# Nanobody substitutions against 5-methylcytosine-specific restriction enzyme B

The target is 5-methylcytosine-specific restriction enzyme B from Bacillota.

Target sequence, possibly a single domain: MTLTKEFDVWLVSSRNKRYGNTLSASSAYKYSRAINTISEDMIKIGLLERSLYTINSLHDLERGIERIKENEFFISKNSTGHNMYSVALEHYLNFLRDRGYN

Starting nanobody, numbered sequentially rather than by an antibody scheme: DVQLVESGGGLVQPGGSLRLSCAASGRPVSEAAMGWFRQAPGKAREFVVAILLSGRTKDAVSLEGRFTISRDNAKNTVYLQINSLRPEDTAVYYCASQDPSALLVPLGVKDYAYWGQGTLVTVSS

Backbone model:
């Protein structure tokens, strides 16, 4: 099972209850897909070397997210998307924390 | 363990050119971004140029394109070509490698995990 599919399953599962309410399948898909969109955007503009789904370290992800949130392209897209992208990043952090990444 | 050894430093005249080498062992140079930094006496270590996983390069704008990085995967070596040398280019030059798992394009000292010992370049008339 790919990390993307694991995240999808986690978003709708009982383990997600520790970090918020259970999400619908459509909302879960939206957030898991948003991580790909963010990754593609940030690779194209030269902020990331690789997809956020290829991470080995929560520390690297936290540093990456800090840099992404400061980026003007991301800020604009996130605002237009009513914070969907920043919420997706928060869920992804919580998912990896639940999986024991450090 | 990754080890990086720089060589090719020395005394050169202004306007000259120099090629530094960074021989790597323990990991292919193609598996992570590689970069060159320099540290002049009394100054902080500063970014010079990097070659990314994609093969794209990033250089410090202030250096006006005089510094070119290249990578020879067969020799497991990274090079720094320095052209139109100036006295202010006098510094210890360091080769560095990013961790292969890192997410960010590495433009700062803290973005690199492995460092060589450095090689001194002195530019004087």
């Amino acid at each position: 099972m790919t990390l993307t599919k694991e995240f999808d399953v986690w978003l709708v599962s009982s383990r997600n209850k520790r970090y918020g309410n259970t999400l619908s399948a459509s909302s879960a898909y939206k957030y898991s897909r948003a991580i790909n969109t963010i990754s593609e955007d940030m690779i194209k503009i030269g902020l990331l070397e690789r997809s956020l789904y290829t991470i080995n370290s929560l520390h690297d992800l936290e540093r990456g997210i800090e840099r992404i949130k400061e980026n003007e392209f991301f800020i604009s897209k996130n605002s237009t998307g009513h914070n969907m992208y920043s919420v997706a990043l928060e869920h992804y952090l919580n998912f990896l924390r639940d999986r024991g990444y450090n | 363990d990754v080890q990086l050894v720089e060589s090719g430093g020395g005394l050169v005249q202004p306007g000259g050119s120099l090629r530094l080498s960074c021989a790597a062992s323990g990991r292919p140079v193609s598996e992570a971004a590689m970069g060159w930094f320099r540290q002049a006496p009394g100054k902080a270590r500063e970014f010079v140029v990097a070659i990314l996983l994609s093969g794209r390069t990033k250089d410090a704008v202030s250096l006006e394109g005089r510094f070119t990085i290249s990578r020879d995967n067969a020799k497991n070596t990274v090079y720094l070509q320095i052209n139109s040398l100036r006295p202010e280019d006098t510094a210890v030059y360091y080769c560095a490698s990013q961790d292969p798992s890192a997410l960010l394009v590495p433009l700062g000292v803290k973005d690199y995990a492995y460092w060589g010992q450095g090689t001194l370049v002195t530019v004087s008339s």

All structures and binding effects described here come from computational prediction, not from laboratory measurement.

## Round 1: Ser101 to Thr, Leu104 to Glu

In the binder's CDR3, Ser101 rests against target Asn56, while Leu104 lies against target Leu47 and the helix residues Arg63, Gly64 and Arg67. Does changing them to Thr and Glu leave predicted affinity intact?

No, predicted affinity drops, and the starting sequence remains the working design. The model cannot place the variant reliably. Glutamate might seem suited to the nearby arginines, but it probably cannot replace leucine's nonpolar packing. Thr101 may also contribute to the loss.

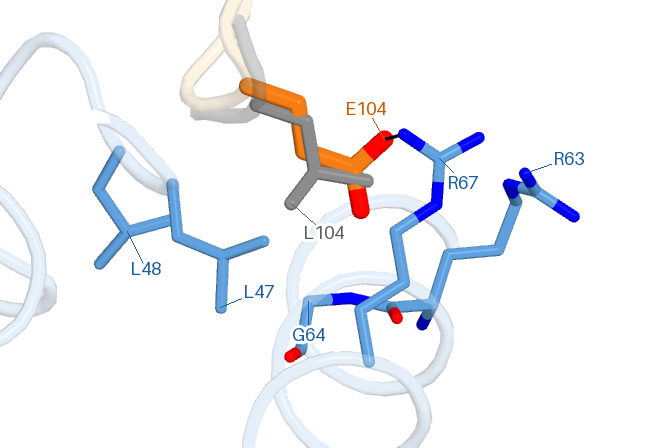
Leu104 to Glu near target Leu47, Arg63, Gly64 and Arg67, with the old side chain gray, the new one orange and target residues blue. Throughout, dashed lines are the polar contacts of just the one model drawn; the discussion ignores those that don't recur across predictions.

## Round 2: Leu53 to Val, Leu104 to Arg

Binder Leu53, in CDR2, touches target Glu49 and hydrogen-bonds to it through its backbone. It becomes Val, while Leu104, on the target helix, becomes Arg. Does this variant show enhanced predicted affinity over the working design?

No, it is diminished, again without a dependable pose. Both charges have now fared poorly at 104, which suggests a preference for a nonpolar side chain, though neither is tested alone.

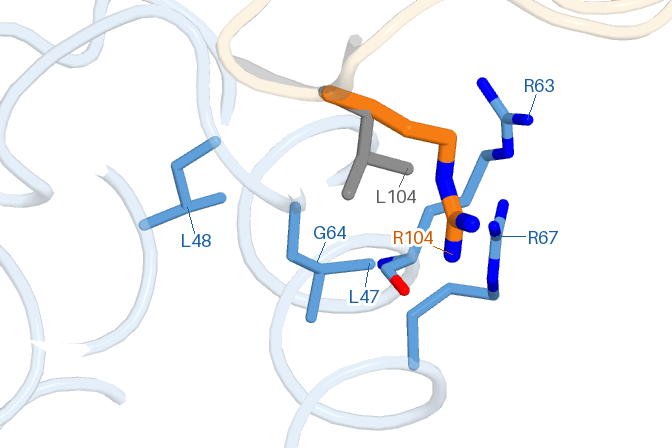
Leu104 to Arg, laid onto the earlier design's pose, near target Leu47, Arg63, Gly64 and Arg67.

## Round 3: Ser101 to His, Leu103 to Arg

Binder Leu103 nestles among target Arg50, Leu52, Ile55, Asp60 and Leu61, and its backbone pairs with that of target Glu49. It becomes Arg, and Ser101, beside target Asn56, becomes His. Is this variant predicted to bind more strongly than the working design?

No, it is predicted to be weaker, and its placement is uncertain. Putting a long, charged side chain among leucines and an isoleucine is a plausible cause, although His101 cannot be ruled out.

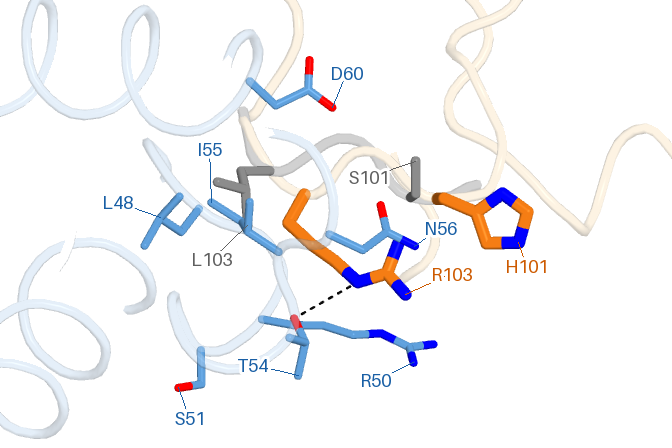
Leu103 to Arg and Ser101 to His, with target Leu48, Arg50, Ile55, Asn56 and Asp60.

## Round 4: Pro106 to Ala

Binder Pro106, in CDR3, only grazes target Glu49. Does replacing it with Ala leave predicted affinity intact?

No, predicted affinity actually increases greatly, and this becomes the working design. Ala106 has no persistent contact of its own. Elsewhere, binder Arg56 gains a hydrogen bond to the backbone of target Lys44, and Leu103 reaches target Leu48. Binder Ser101 loses its packing with target Asn56, Leu104 leaves target Leu47, and Asp111 loses its salt bridge to target Arg63. Removing proline's rigid ring may let the loop settle more favorably.

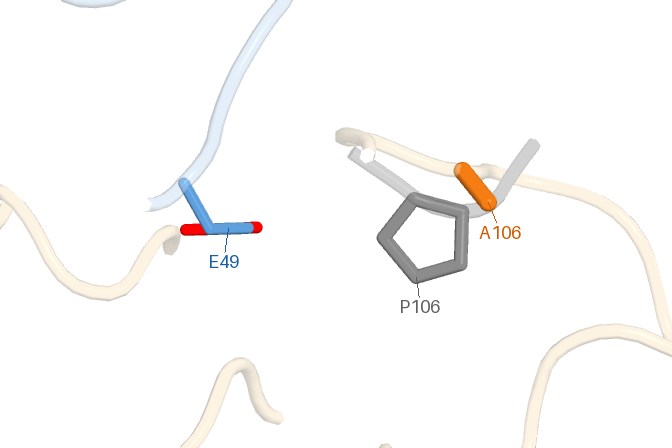
Pro106 to Ala beside target Glu49.

## Round 5: Leu53 to Ala, Ser54 to Asn

Binder Leu53 now lies against target Glu49 and Arg50, keeping its backbone bond to Glu49, which Ser54 merely brushes. Does the variant with Ala53 and Asn54 show enhanced predicted affinity?

No, it is greatly diminished, and no reliable pose emerges. Leucine may be needed to cover the nonpolar stems of these charged target residues. That fits round 2, but both shortenings of Leu53 come with another substitution.

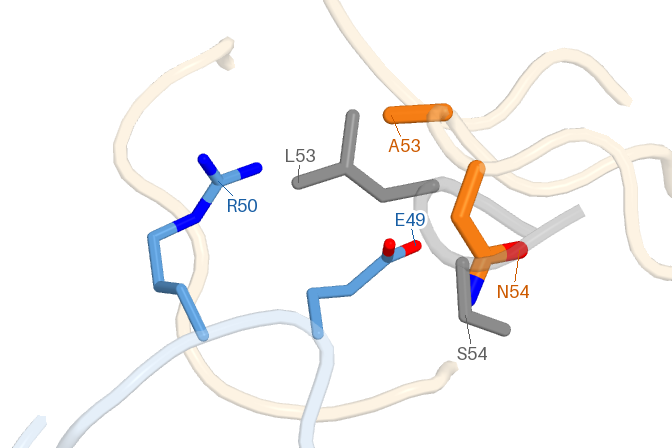
Leu53 to Ala and Ser54 to Asn near target Glu49 and Arg50.

## Round 6: Leu52 to Ser, Val105 to Thr

Binder Leu52, in CDR2, touches target Glu49. Binder Val105 sits along the target loop from Gly46 to Glu49, bonding backbone to backbone with Leu47. Is the variant with Ser52 and Thr105 a stronger predicted binder?

No, it is predicted to be much weaker, and the model finds no convincing arrangement. Threonine has nearly valine's shape but swaps a methyl for a hydroxyl, which is costly to bury without a partner. Serine also removes most of leucine's bulk, so either change could be responsible.

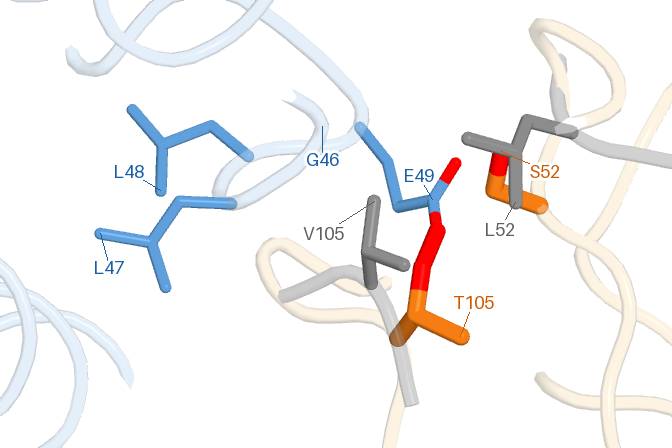
Val105 to Thr and Leu52 to Ser along target Gly46, Leu47, Leu48 and Glu49.

## Round 7: Leu103 to Val, Ala106 to Glu

Binder Leu103 contacts target Leu48, Arg50, Leu52 and Ile55 and pairs with the Glu49 backbone, whereas Ala106 has no lasting partner. Does changing them to Val and Glu leave predicted affinity intact?

No, predicted affinity actually increases, and both substitutions enter the working design. Glu106 forms salt bridges with target Arg63 and Arg67. Val103 keeps the backbone pairing and touches target Leu52, Thr54 and Ile55. Binder Leu104 trades target Arg67 for Asp60, and the Val105 backbone bonds to Arg67.

Unlike Glu104 in round 1, this acid can meet the arginines without displacing a leucine. That is an appealing explanation, but Val103 may share the credit.

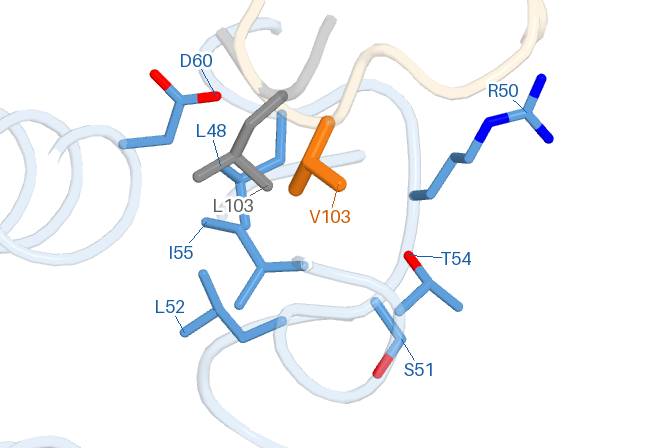
Leu103 to Val among target Leu48, Arg50, Leu52, Thr54, Ile55 and Asp60.

## Round 8: Glu31 to Asp

Binder Glu31, in CDR1, hydrogen-bonds to target Arg50 through its backbone. Does the Asp31 variant show enhanced predicted affinity over the working design?

No, it is comparable, and Glu31 stays. Aspartate makes the same bond, as is reasonable for a contact that does not use the side chain.

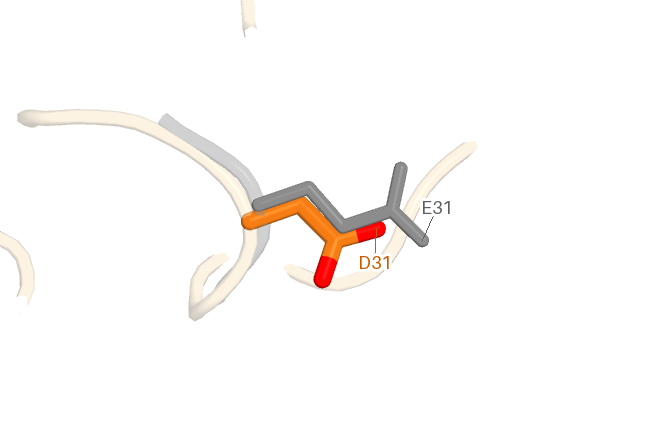
Glu31 to Asp, with no target residue close enough to be drawn.

## Round 9: Ser101 to Lys

Binder Ser101 now makes only glancing contact with target Arg50 and Asn56. Is the Lys101 variant predicted to be a stronger binder?

No, it is predicted to be about equivalent, so the working design is unchanged. Lysine just skims target Arg50. The position seems exposed enough to accept a long, charged side chain.

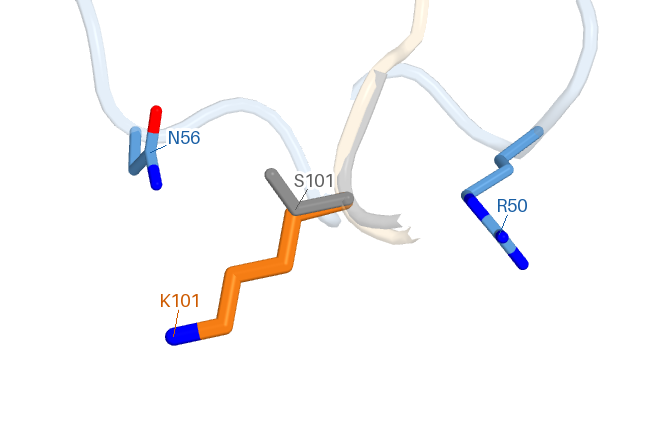
Ser101 to Lys near target Arg50 and Asn56.

## Round 10: Leu52 to Ala

Binder Leu52 rests against target Glu49. Does trimming it to Ala leave predicted affinity intact?

No, predicted affinity drops sharply. Ala52 hardly reaches target Gly46 and Glu49. Binder Lys58 loses its packing and hydrogen bond with Gly46, and Leu104 leaves target Asp60. A new bond from the binder's Ala33 backbone to Glu49 and contact between binder Arg56 and Gly46 do not compensate. A lone methyl may be too small to support the surrounding interface.

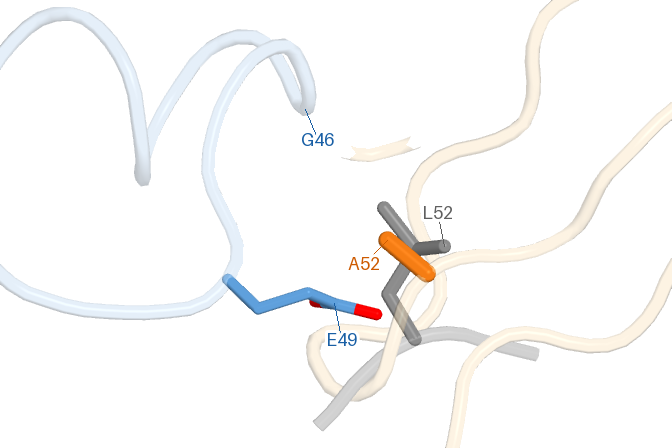
Leu52 to Ala near target Gly46 and Glu49.

## Round 11: Gln98 to Arg, Ser101 to Lys

In CDR3, Gln98 lightly touches target Glu49, and Ser101 lightly touches target Arg50 and Asn56. Does the variant with Arg98 and Lys101 show enhanced predicted affinity?

Yes, it is enhanced, and both substitutions join the working design. Arg98 has no consistent target contact, and Lys101 again only skims Arg50. Because Lys101 alone makes little difference in round 9, the gain probably comes from Arg98, alone or together with the lysine. The contacts do not explain it.

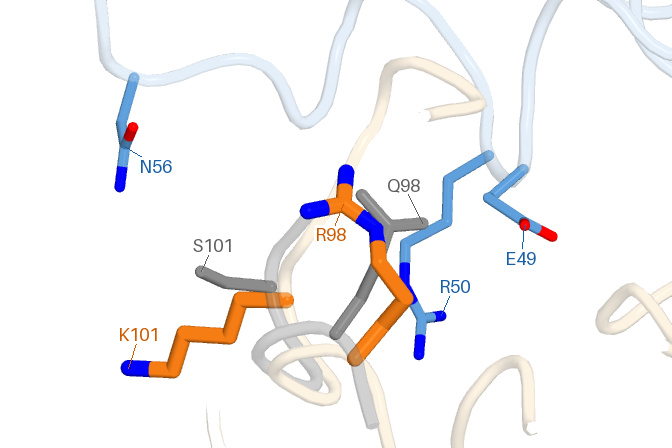
Ser101 to Lys and Gln98 to Arg, with target Glu49, Arg50 and Asn56.

## Round 12: Leu52 to Tyr, Val105 to Met

Binder Leu52 now touches target Gly46 and Glu49. Val105 lines the target loop from Gly46 to Glu49, with backbone bonds to Leu47 and Arg67. Is the variant with Tyr52 and Met105 a stronger predicted binder?

No, it is predicted to be much weaker. Met105 keeps the backbone bonds but loses target Gly46 and Leu48, while Tyr52 only brushes Glu49. Binder Lys58 lets go of Gly46, though the Ala102 backbone gains a bond to target Arg50. One or both larger side chains probably fit this loop poorly.

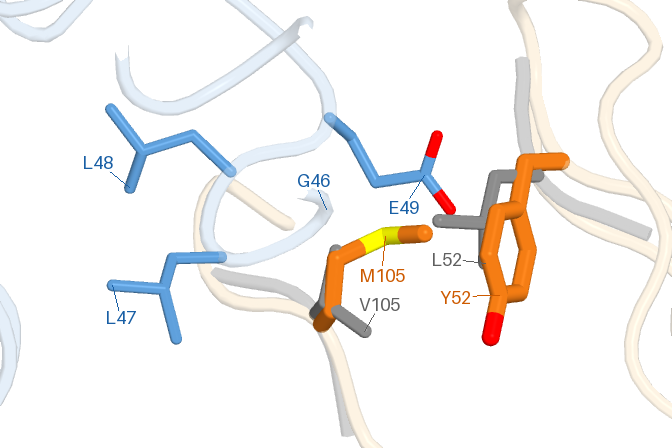
Val105 to Met and Leu52 to Tyr along target Gly46, Leu47, Leu48 and Glu49.

## Round 13: Val103 to Asn, Leu104 to Asn

Binder Val103 contacts target Arg50, Thr54 and Ile55 and pairs with the Glu49 backbone. Leu104 covers target Asp60, Arg63 and Gly64. Does turning both into Asn leave predicted affinity intact?

No, predicted affinity drops sharply, and the pose becomes unreliable. Amides would give up bonds to water to sit here, probably for little return. Together with rounds 1 to 3, this suggests that the pair should stay hydrophobic.

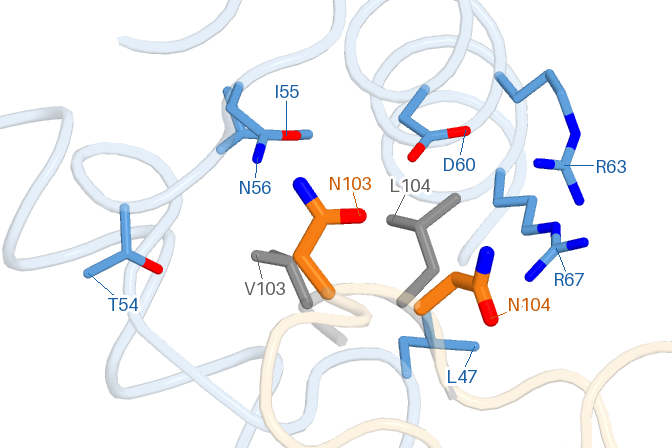
Val103 to Asn and Leu104 to Asn, laid onto the earlier design's pose, near target Thr54, Ile55, Asp60, Arg63 and Arg67.

## Round 14: Leu52 to Ile, Val103 to Ile

Binder Leu52 meets target Gly46 and Glu49, and Val103 meets target Arg50, Thr54 and Ile55. Does the variant with Ile at both positions show enhanced predicted affinity?

No, it is greatly diminished. Ile103 retains valine's contacts and backbone bond, while Ile52 keeps Glu49 but loses Gly46. So small a change in contacts does not explain the loss, and neither substitution can be singled out.

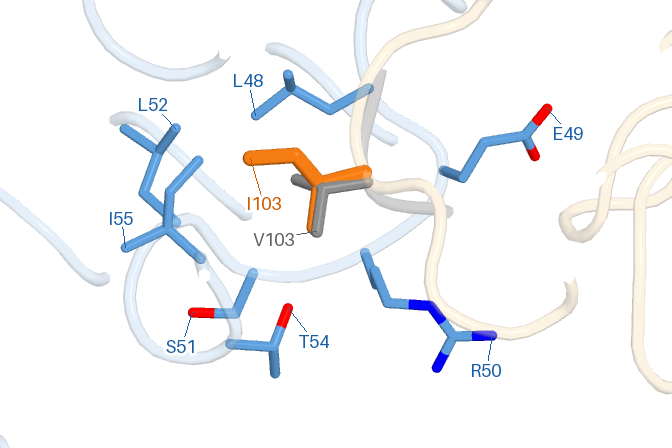
Val103 to Ile among target Leu48, Glu49, Arg50, Thr54 and Ile55.

## Round 15: Leu52 to Phe, Pro100 to Thr

Binder Pro100, in CDR3, hydrogen-bonds through its backbone to target Arg50. It becomes Thr, while Leu52, against target Gly46 and Glu49, becomes Phe. Is this variant predicted to bind more strongly?

No, it is predicted to be weaker. Thr100 keeps the bond and binder Ala102 adds another to Arg50, but Phe52 touches only Glu49. Binder Arg56 loses target Ile45, and Lys58 releases target Gly46. As with tyrosine, the ring may disturb CDR2, although losing proline's stiffness could also matter.

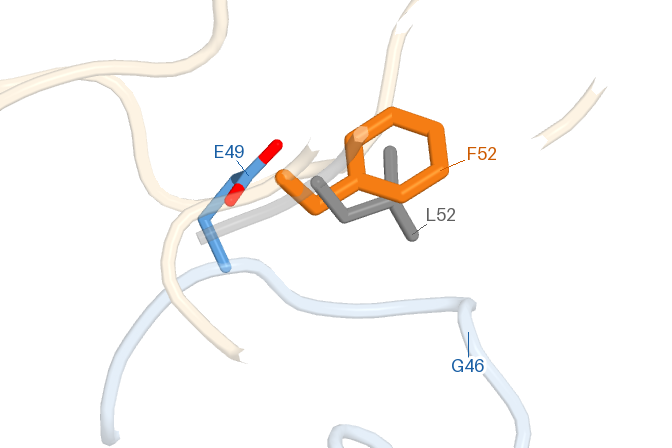
Leu52 to Phe near target Gly46 and Glu49.

## Round 16: Ala33 to Tyr

Binder Ala33, in CDR1, makes only faint contact with target Glu49. Does enlarging it to Tyr leave predicted affinity intact?

No, predicted affinity drops sharply. Tyr33 does pack against Glu49, and the binder's Ala102 backbone bonds to target Arg50. However, binder Leu52, Leu53 and Arg56 lose target Gly46, Arg50 and Ile45, respectively. The bulky ring seems to gain its contact by pushing CDR2 out of place.

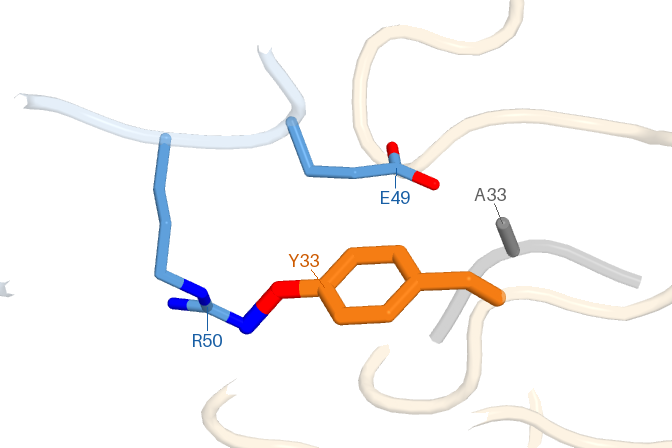
Ala33 to Tyr near target Glu49 and Arg50.

## Round 17: Ala102 to Ser, Val105 to Ile

Binder Ala102 grazes target Glu49 and Arg50, while Val105 fits along target Gly46 to Glu49 and bonds to Leu47 and Arg67. Does the variant with Ser102 and Ile105 show enhanced predicted affinity?

No, it is greatly diminished. The Ser102 backbone bonds to Arg50. Ile105 keeps the loop contacts but loses the bond to Arg67, which binder Glu106 now packs against, and binder Leu52 loses Gly46. Position 105 may have little spare room, consistent with the methionine result, but Ser102 could also be costly.

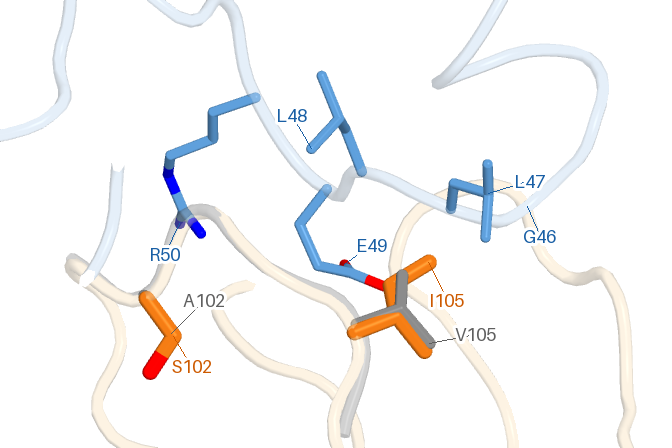
Val105 to Ile and Ala102 to Ser along target Gly46 through Arg50.

## Round 18: Leu52 to Thr

Binder Leu52 lies against target Gly46 and Glu49. Is the Thr52 variant a stronger predicted binder than the working design?

No, it is predicted to be roughly equivalent, and Leu52 stays. Thr52 only brushes Glu49, and binder Val103 loses target Arg50. Leucine's own contacts therefore seem dispensable. Unlike the Ala, Tyr and Phe variants, this one keeps binder Lys58 on Gly46, so supporting neighbors may matter more. The Ile variant keeps that contact too, however, and its poor result remains unexplained.

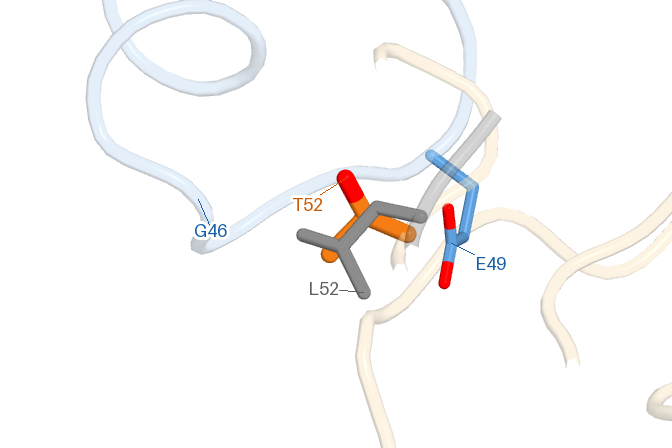
Leu52 to Thr near target Gly46 and Glu49.

## Round 19: Lys58 to Val, Val103 to Leu

Binder Lys58, in CDR2, rests on target Gly46 and hydrogen-bonds to its backbone. Val103 touches target Arg50, Thr54 and Ile55. Does the change to Val58 and Leu103 leave predicted affinity intact?

No, predicted affinity drops, and neither substitution is kept. Val58 has no stable contact, while Leu103 spreads over target Leu48, Arg50, Leu52, Ile55 and Asp60. Binder Leu104 shifts from target Asp60 to Arg67, Val105 loses its bond to Arg67, and binder Leu52 leaves Gly46. Valine cannot supply lysine's hydrogen bond, a plausible cost, though the shifts in CDR3 may contribute.

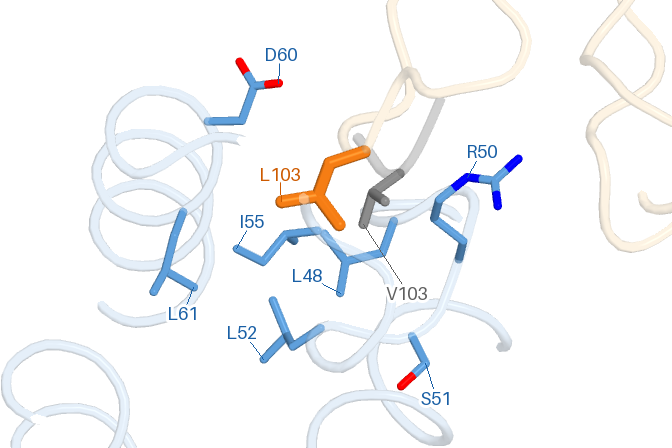
Val103 to Leu among target Leu48, Arg50, Leu52, Ile55, Asp60 and Leu61.

## The resulting design

The best design overall is the one from round 11: DVQLVESGGGLVQPGGSLRLSCAASGRPVSEAAMGWFRQAPGKAREFVVAILLSGRTKDAVSLEGRFTISRDNAKNTVYLQINSLRPEDTAVYYCASRDPKAVLVELGVKDYAYWGQGTLVTVSS

It carries Gln98 to Arg, Ser101 to Lys, Leu103 to Val and Pro106 to Glu, the last by way of Ala. It is predicted to bind far better than the starting nanobody, with a confidently modelled interface.

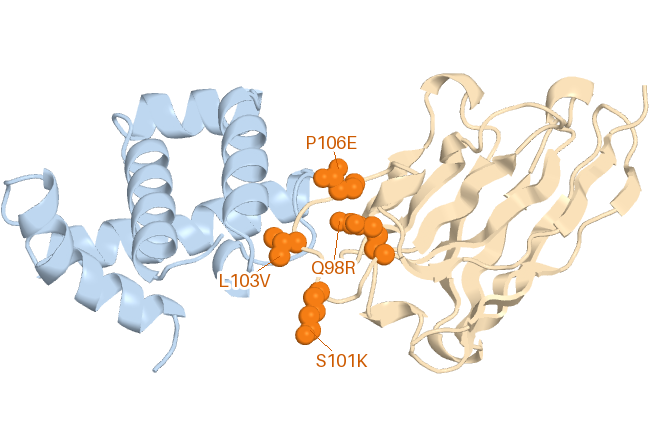
The whole final complex, with the target pale blue, the binder pale orange and side chains that differ from the start as orange spheres.

## What this target wants from a binder

The predictions favor a hydrophobic CDR3 stretch laid against the target's Gly46 to Arg50 loop and the neighboring helix. Binder Val103 and Val105 pair with the backbones of target Glu49 and Leu47, while Leu104 covers target Asp60, Arg63 and Gly64. Beside them, the favored design drops proline at 106 and uses glutamate to reach target Arg63 and Arg67.

In CDR2, the predictions favor Leu or Thr at 52, Leu at 53, and the long side chains of Arg56 and Lys58, which bond to the backbones of target Lys44 and Gly46. Binder positions 31 and 100 hold target Arg50 through their backbones. Position 31 accepts Glu or Asp, 101 accepts Ser or Lys, and Arg98 appears helpful without a steady contact.

The clearest things to avoid are Ala at 52 and a bulky ring at 33, each tested alone. Paired substitutions also argue, less directly, against polar or charged side chains at 103 and 104, replacing Val105, shortening Leu53, and aromatic rings at 52. Even a conservative swap or an added contact can come with weaker predicted binding.